Nanobody substitutions against a PqqD family protein

The target is a PqqD family protein from unclassified Bacillota, possibly a single domain of it: MMQQLTLEMVIRRKKEISAADLGMEVAMLNEENGMYYALGEVGTRIWQLIENEVSIKTIVEQLLLEYEVEKDECEKDVFAFMDKMVASKLVYISNCI

The starting nanobody, numbered sequentially along its chain: QVQLVESGGGLVQSGDSLRLSCTASGRISQFIILGWYRQAPGKRRELVADIFGGIMIEYADSVKGRFTISRDNTKDTVYLQMNSLKPEDTAVYYCNAILRETYEDYWGKGTQVTVSS

Predicted structure:
Amino acid sequence: MMQQLTLEMVIRRKKEISAADLGMEVAMLNEENGMYYALGEVGTRIWQLIENEVSIKTIVEQLLLEYEVEKDECEKDVFAFMDKMVASKLVYISNCI
Amino acid sequence: QVQLVESGGGLVQSGDSLRLSCTASGRISQFIILGWYRQAPGKRRELVADIFGGIMIEYADSVKGRFTISRDNTKDTVYLQMNSLKPEDTAVYYCNAILRETYEDYWGKGTQVTVSS
């Protein structure tokens, strides 16, 4: 059952995911769903930001400092990406702030 | 209304390559997800590969290393390069796109790929 994400929600990596850090790229395997993932530069940066538990708000704030992007566009893209990550069972989500 | 038109399918032999194309009637930058699914006779449609923005690419394990998804924004086209084809890859391949703003799905009519031994 899908839950709408908010900026206050906290994201954390699922430790069971096999990930290979290739410097500028990350490759991941989720054996549970039989899918491989390749993260590009921005995706790799987001993956790094969630190495430890972090709020979606903090992710957005950090990306706005590092990239030339409008706030509303960044927020929409981060929410969409986090929805994809949750659906792919690559991350945990927590209601704790 | 967005239309997606696939091309590039056909009959080939095991070990051959094919390149599928999917051209959108509008700008592909409007989509948050662009991807390819396939459906073999008597089976459910399955995800082959998709591109999530410029952030992540996803592949089914069965095609990883043989298939490559890509896009060309100037031609509003998404591609599936299929190398080392196997009879098990025989299916109708469908292009799929999901709008960023509404999450509305769009599907092409499909293109047949048949791989003989």

All structures and binding effects here are computed rather than measured, and may be mistaken.

Step 1. Problem: What does Ile57Thr/Glu58Asp/Arg100Tyr do to the starting binder? Solution: Predicted binding is greatly reduced, so the starting design remains the parent. In its CDR2 loop, Ile57 makes a backbone hydrogen bond with target Ala38 and Glu58 a salt bridge with target Lys84, while Arg100 in CDR3 pairs with target Asp77. The variant has no reliable modelled placement, and no single substitution can be blamed.

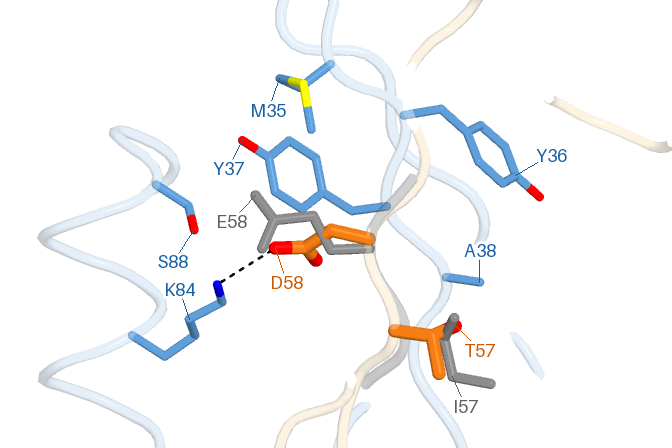
Glu58Asp and Ile57Thr near target Met35, Tyr37, Ala38 and Lys84, with old side chains gray, new ones orange and target residues blue. In every panel, a dashed line is a polar contact in that particular model; the text follows the consensus of the predictions, so the two can differ.

Step 2. Problem: How does Ile55Glu in CDR2 fare? Solution: It ranks worse and is dropped. Ile55 lies against target Gly43 and Phe81. Glutamate keeps the backbone bond to target Gly40, still touches Phe81 and adds hydrogen bonds to the backbone of Val42 and Gly43, while binder Ala60 leaves target Met35. Partly burying a charge may cost more than the new bonds return in this parent.

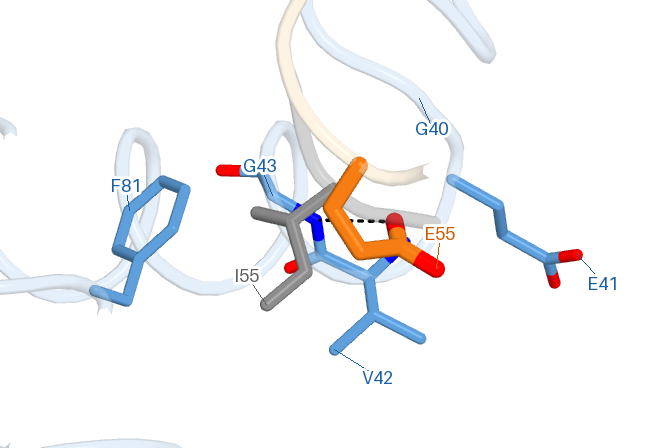
Ile55Glu beside target Gly40, Val42, Gly43 and Phe81.

Step 3. Problem: What follows from Met56Leu/Arg100Gly? Solution: The pair is expected to reduce affinity sharply and is discarded. Binder Met56 nestles among target Tyr37, Leu39, Phe81, Lys84 and Met85, between a strand and a helix. Branched leucine may fit there less well than flexible methionine, and glycine cannot replace Arg100's salt bridge. Without a dependable model of the complex, either explanation is possible.

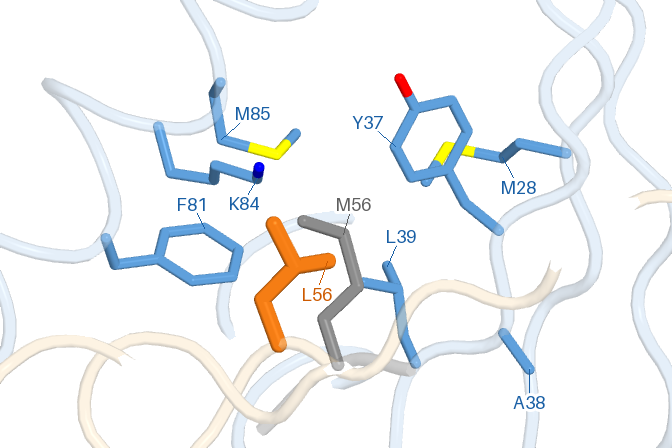
Met56Leu among target Tyr37, Leu39, Phe81, Lys84 and Met85.

Step 4. Problem: What is the effect of Glu58Gln/Tyr103Trp? Solution: It ranks far worse, leaving the parent in place. Binder Glu58 rests on target Met35 and Tyr37, hydrogen bonds to Tyr37 and pairs with Lys84, whereas Tyr103 in CDR3 only grazes target Ala80 and Asp83. Glutamine removes a charge and tryptophan adds bulk, but the variant's placement is too uncertain to show which matters.

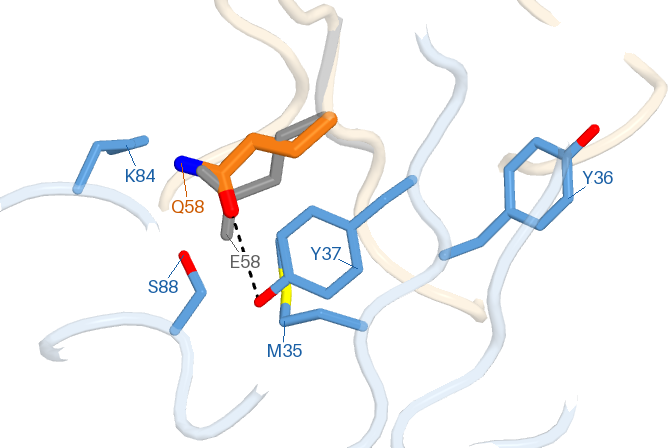
Glu58Gln beside target Met35, Tyr37 and Lys84.

Step 5. Problem: What happens when Phe52Tyr adds a hydroxyl to CDR2? Solution: It is predicted to be very harmful and is rejected. Binder Phe52 sits against Ala80, Phe81 and Lys84 on a target helix, and tyrosine yields no convincing complex. This lone substitution suggests that the spot lacks room, or a hydrogen bonding partner, for a polar tip on the ring.

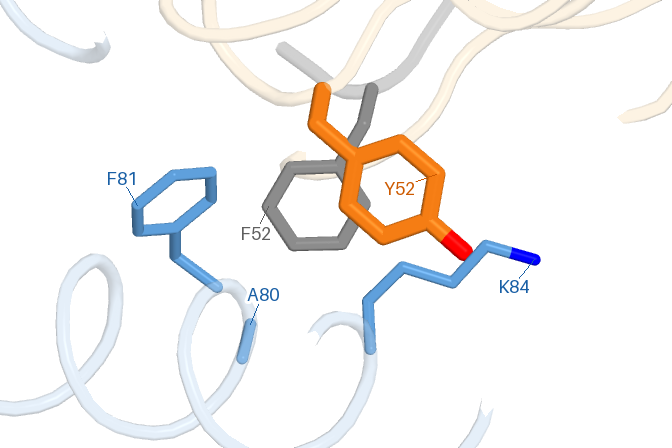
Phe52Tyr against target Ala80, Phe81 and Lys84.

Step 6. Problem: How does Ile33Glu/Ile57Leu compare with the parent? Solution: Predicted binding is improved, and this becomes the parent. In CDR1, Ile33 has no lasting target contact, but Glu33 forms a salt bridge with target Lys84. Binder Leu57 preserves the backbone bond to target Ala38. The added charge pair is a plausible cause, although the two substitutions are not tested apart.

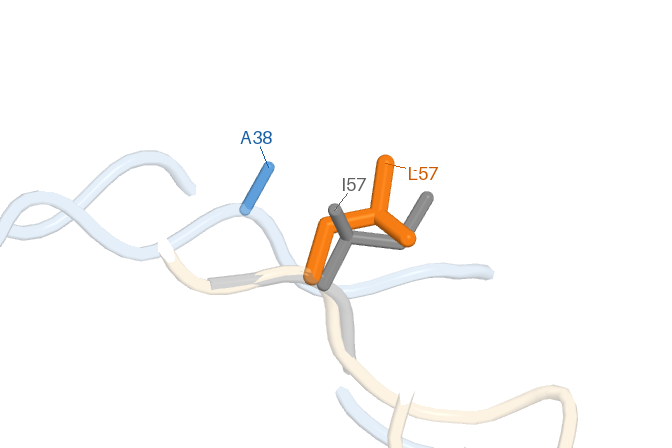
Ile57Leu next to target Ala38.

Step 7. Problem: What comes of Ile55Asn/Leu57Tyr/Tyr59Asn in CDR2? Solution: It ranks far worse and is set aside. The parent's three residues make backbone bonds with target Gly40, Ala38 and Tyr36, respectively, running along a strand edge into a loop. The variant cannot be placed with confidence. Asparagine favors strands less than isoleucine or tyrosine does, so this pairing may be disturbed.

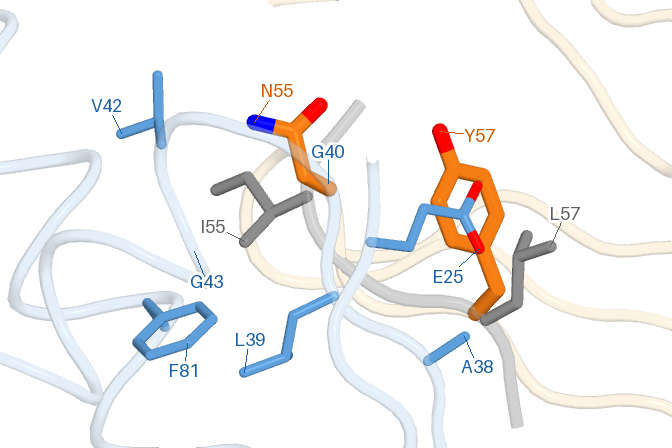
Ile55Asn and Leu57Tyr near target Ala38, Gly40 and Phe81.

Step 8. Problem: What does Gly54Tyr/Glu58Ala do in CDR2? Solution: It is expected to enhance affinity and is carried forward. Binder Ala58 still touches target Tyr37 but gives up glutamate's hydrogen bond, its Met35 contact and its salt bridge with Lys84. Position 54 has no consistent contact before or after, so the contacts do not explain the gain. With binder Glu33 and Asp50 already serving Lys84, another acid may be dispensable.

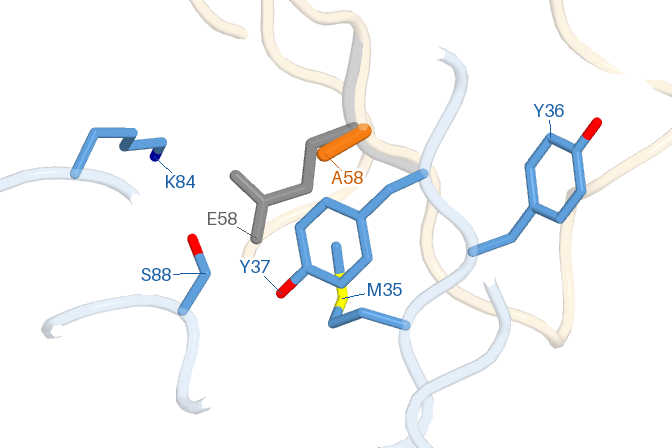
Glu58Ala beside target Met35, Tyr37 and Lys84.

Step 9. Problem: How does this parent respond to Ile55Glu/Met56Leu? Solution: Predicted binding is greatly reduced, and neither substitution is kept. Binder Glu55 adds contacts with target Val42 and Gly43, but Leu56 misses target Phe81, which methionine reaches. Binder Phe52 also loses Phe81, and Asp50 loses its salt bridge with target Lys84. The pair seems to loosen the fit against the helix.

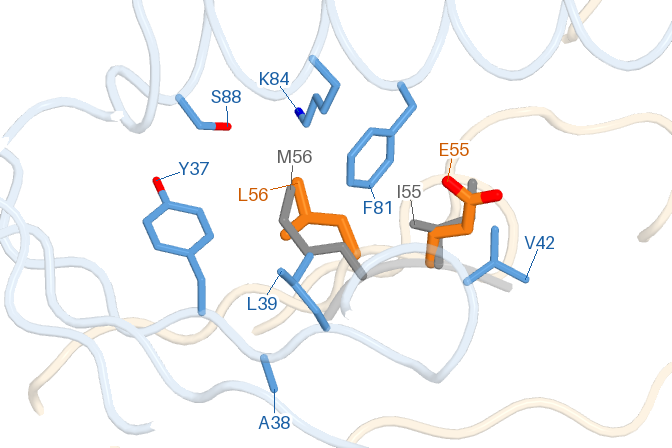
Met56Leu and Ile55Glu near target Tyr37, Leu39, Val42, Phe81 and Lys84.

Step 10. Problem: What difference does Leu57Ile/Glu101Arg make? Solution: Predicted binding is essentially unchanged, and the parent stays. Either binder residue at 57 makes the backbone bond to target Ala38. In CDR3, Glu101 has no regular partner and Arg101 merely brushes target Lys76, which may be why reversing the charge matters little.

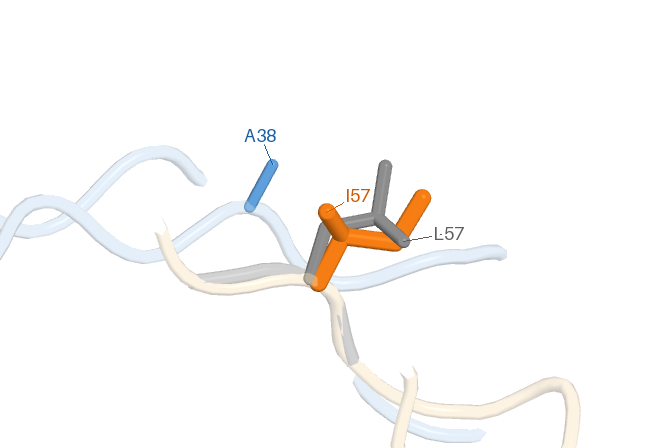
Leu57Ile next to target Ala38.

Step 11. Problem: Where does Leu57Phe/Tyr103Val rank? Solution: It ranks worse and is not adopted. Binder Phe57 keeps the bond to target Ala38 without gaining any packing, and Val103 loses tyrosine's faint touch on target Met2 and Ala80. These small contact changes offer no clear explanation.

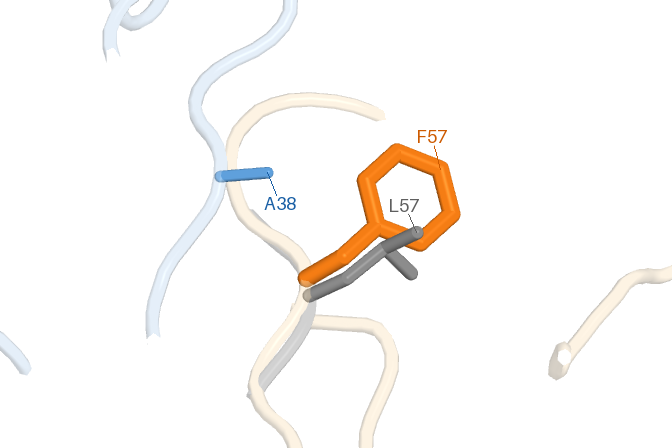
Leu57Phe next to target Ala38.

Step 12. Problem: What is the result of Asp50Phe/Gly53Leu/Glu104Pro? Solution: The set is predicted to be helpful and gives the new parent. In CDR2, Phe50 trades a salt bridge for packing against target Lys84, whose long hydrocarbon stem can support a ring. Leu53 reaches target Asp77, which glycine does not, and binder Tyr54 now touches target Val42 and hydrogen bonds to Asp77. Binder Glu33 and Met56 lose packing on Lys84, while CDR3 position 104 still has no steady partner. Broader coverage of the helices may explain the gain.

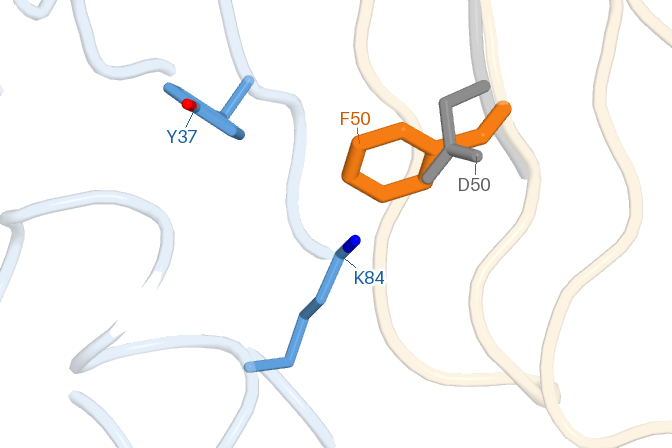
Asp50Phe beside target Tyr37 and Lys84.

Step 13. Problem: How does Phe52Asp/Tyr54Ile fare? Solution: It is expected to reduce affinity greatly and is dropped. The binder loses one ring from target Ala80, Phe81 and Lys84, and another from Val42 and Asp77. No trustworthy complex emerges. Aspartate probably suits the largely nonpolar first site poorly, and isoleucine cannot supply tyrosine's side-chain hydrogen bond.

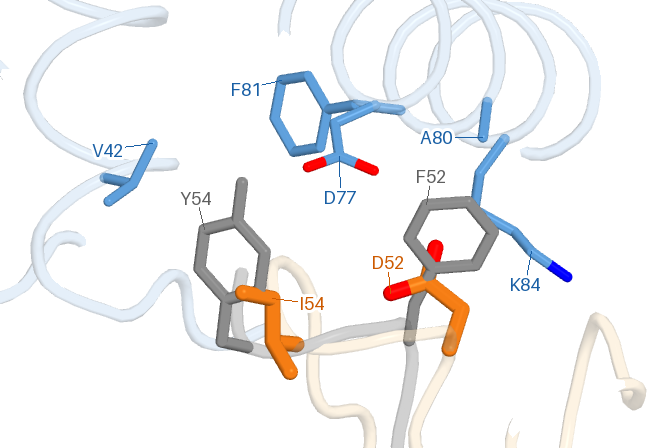
Phe52Asp and Tyr54Ile near target Val42, Asp77, Ala80, Phe81 and Lys84.

Step 14. Problem: What does Phe50Asn/Arg100Lys do? Solution: Predicted binding is reduced, so the parent is retained. Binder Asn50 hydrogen bonds to target Lys84 instead of lying against it, and binder Glu33 and Met56 regain packing there. Lys100, though still positive, loses arginine's salt bridge with target Asp77. The missing ring, arginine's longer reach, or both could account for the decline.

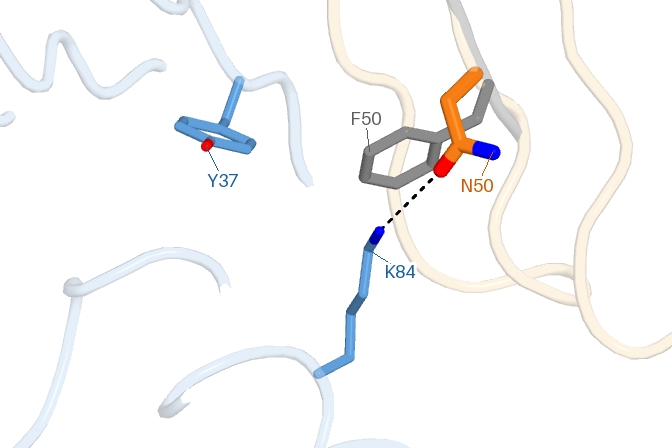
Phe50Asn beside target Tyr37 and Lys84.

Step 15. Problem: What does Ile55Glu do in the present parent? Solution: It ranks better and is kept. Binder Glu55 holds the backbone bond to target Gly40 but leaves Phe81. Neighboring Tyr54 gains its own backbone bond to Gly40 and packs against target Ile46 and Asp77, giving up its hydrogen bond to Asp77. The same substitution ranks worse in step 2, where glutamate stays against Phe81. Here the remodelled loop may let tyrosine settle in while the charge avoids that nonpolar surface.

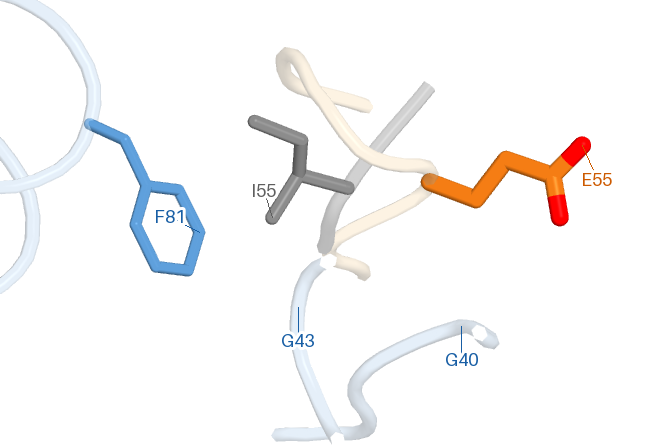
Ile55Glu near target Gly40, Gly43 and Phe81.

Step 16. Problem: What follows from Phe52Leu/Tyr54Asp/Leu57Ala? Solution: It is predicted to be very harmful and is discarded. Binder Asp54 loses tyrosine's bond to target Gly40 and all its packing on Val42, Ile46, Asp77 and Phe81. Leu52 no longer reaches target Ala80, while Ala57 keeps the backbone bond to Ala38. Binder Glu55 gains bonds to target Val42 and Gly43, apparently too little to offset the lost aromatic surface.

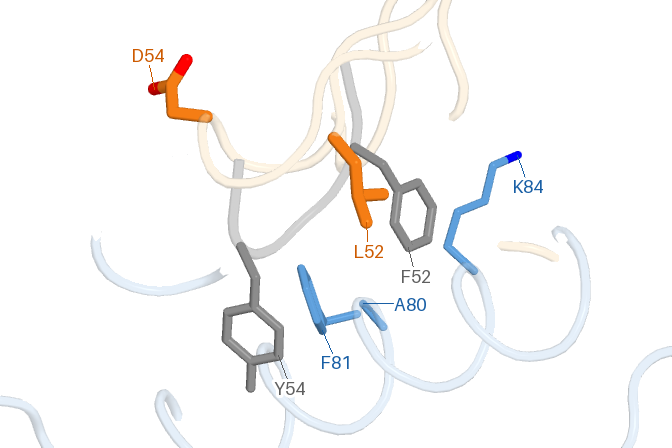
Tyr54Asp and Phe52Leu near target Ala80, Phe81 and Lys84, with the old binder overlaid on the new pose.

Step 17. Problem: And what of Tyr54Asp/Leu57Ile? Solution: It ranks far worse, and the parent stands. Binder Asp54 only skims target Gly40, Leu53 leaves target Asp77, and Glu55 returns to target Phe81. Ile57 retains the bond to target Ala38 and appears harmless in step 10, so the likelier cause is replacing a well-packed ring with a short acid.

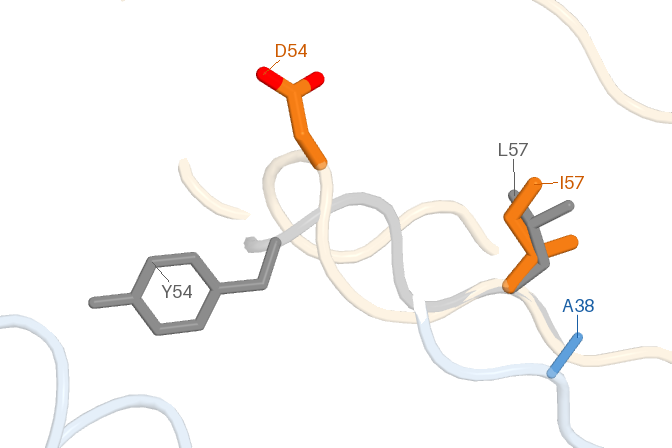
Tyr54Asp and Leu57Ile with target Ala38, the old binder overlaid on the new pose.

The best design comes from step 15 and ranks far better than the start, with a confidently predicted interface: QVQLVESGGGLVQSGDSLRLSCTASGRISQFIELGWYRQAPGKRRELVAFIFLYEMLAYADSVKGRFTISRDNTKDTVYLQMNSLKPEDTAVYYCNAILRETYPDYWGKGTQVTVSS

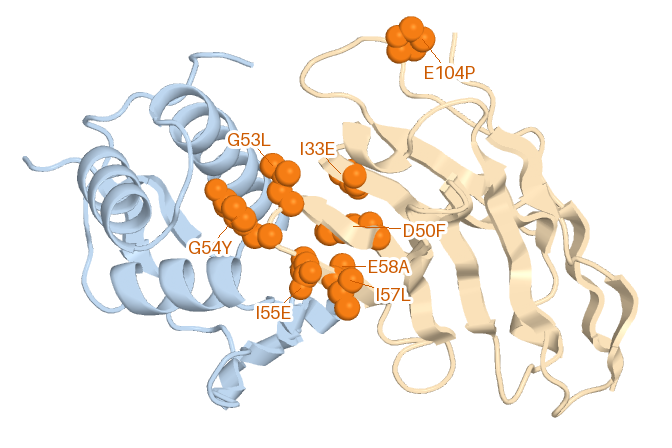
The final complex, with the target pale blue, the binder pale orange and side chains that differ from the start as orange spheres.

The predictions favor a binder whose CDR2 and adjoining framework follow the target's strand edge, with backbone bonds from positions 54 and 55 to Gly40, 57 to Ala38, 59 to Tyr36 and 61 to Gly34. Leucine or isoleucine suits position 57, and alanine suffices at 58 in the later parents. Against the helices, the favored binder side chains are Phe52 on target Ala80, Phe81 and Lys84, flexible Met56 between strand and helix, and Tyr54 across Val42, Ile46, Asp77 and Phe81. Phe50 and Leu53, gained together, extend this packing. Around it, binder Glu33 pairs with target Lys84, and Arg100 with target Glu73 and Asp77.

The clearest thing to avoid is tyrosine at 52. Aspartate at 54, leucine at 56 and replacements of Arg100 also rank poorly, though always alongside other substitutions. Glutamate at 55 is favored only in the remodelled loop, where it stays clear of target Phe81.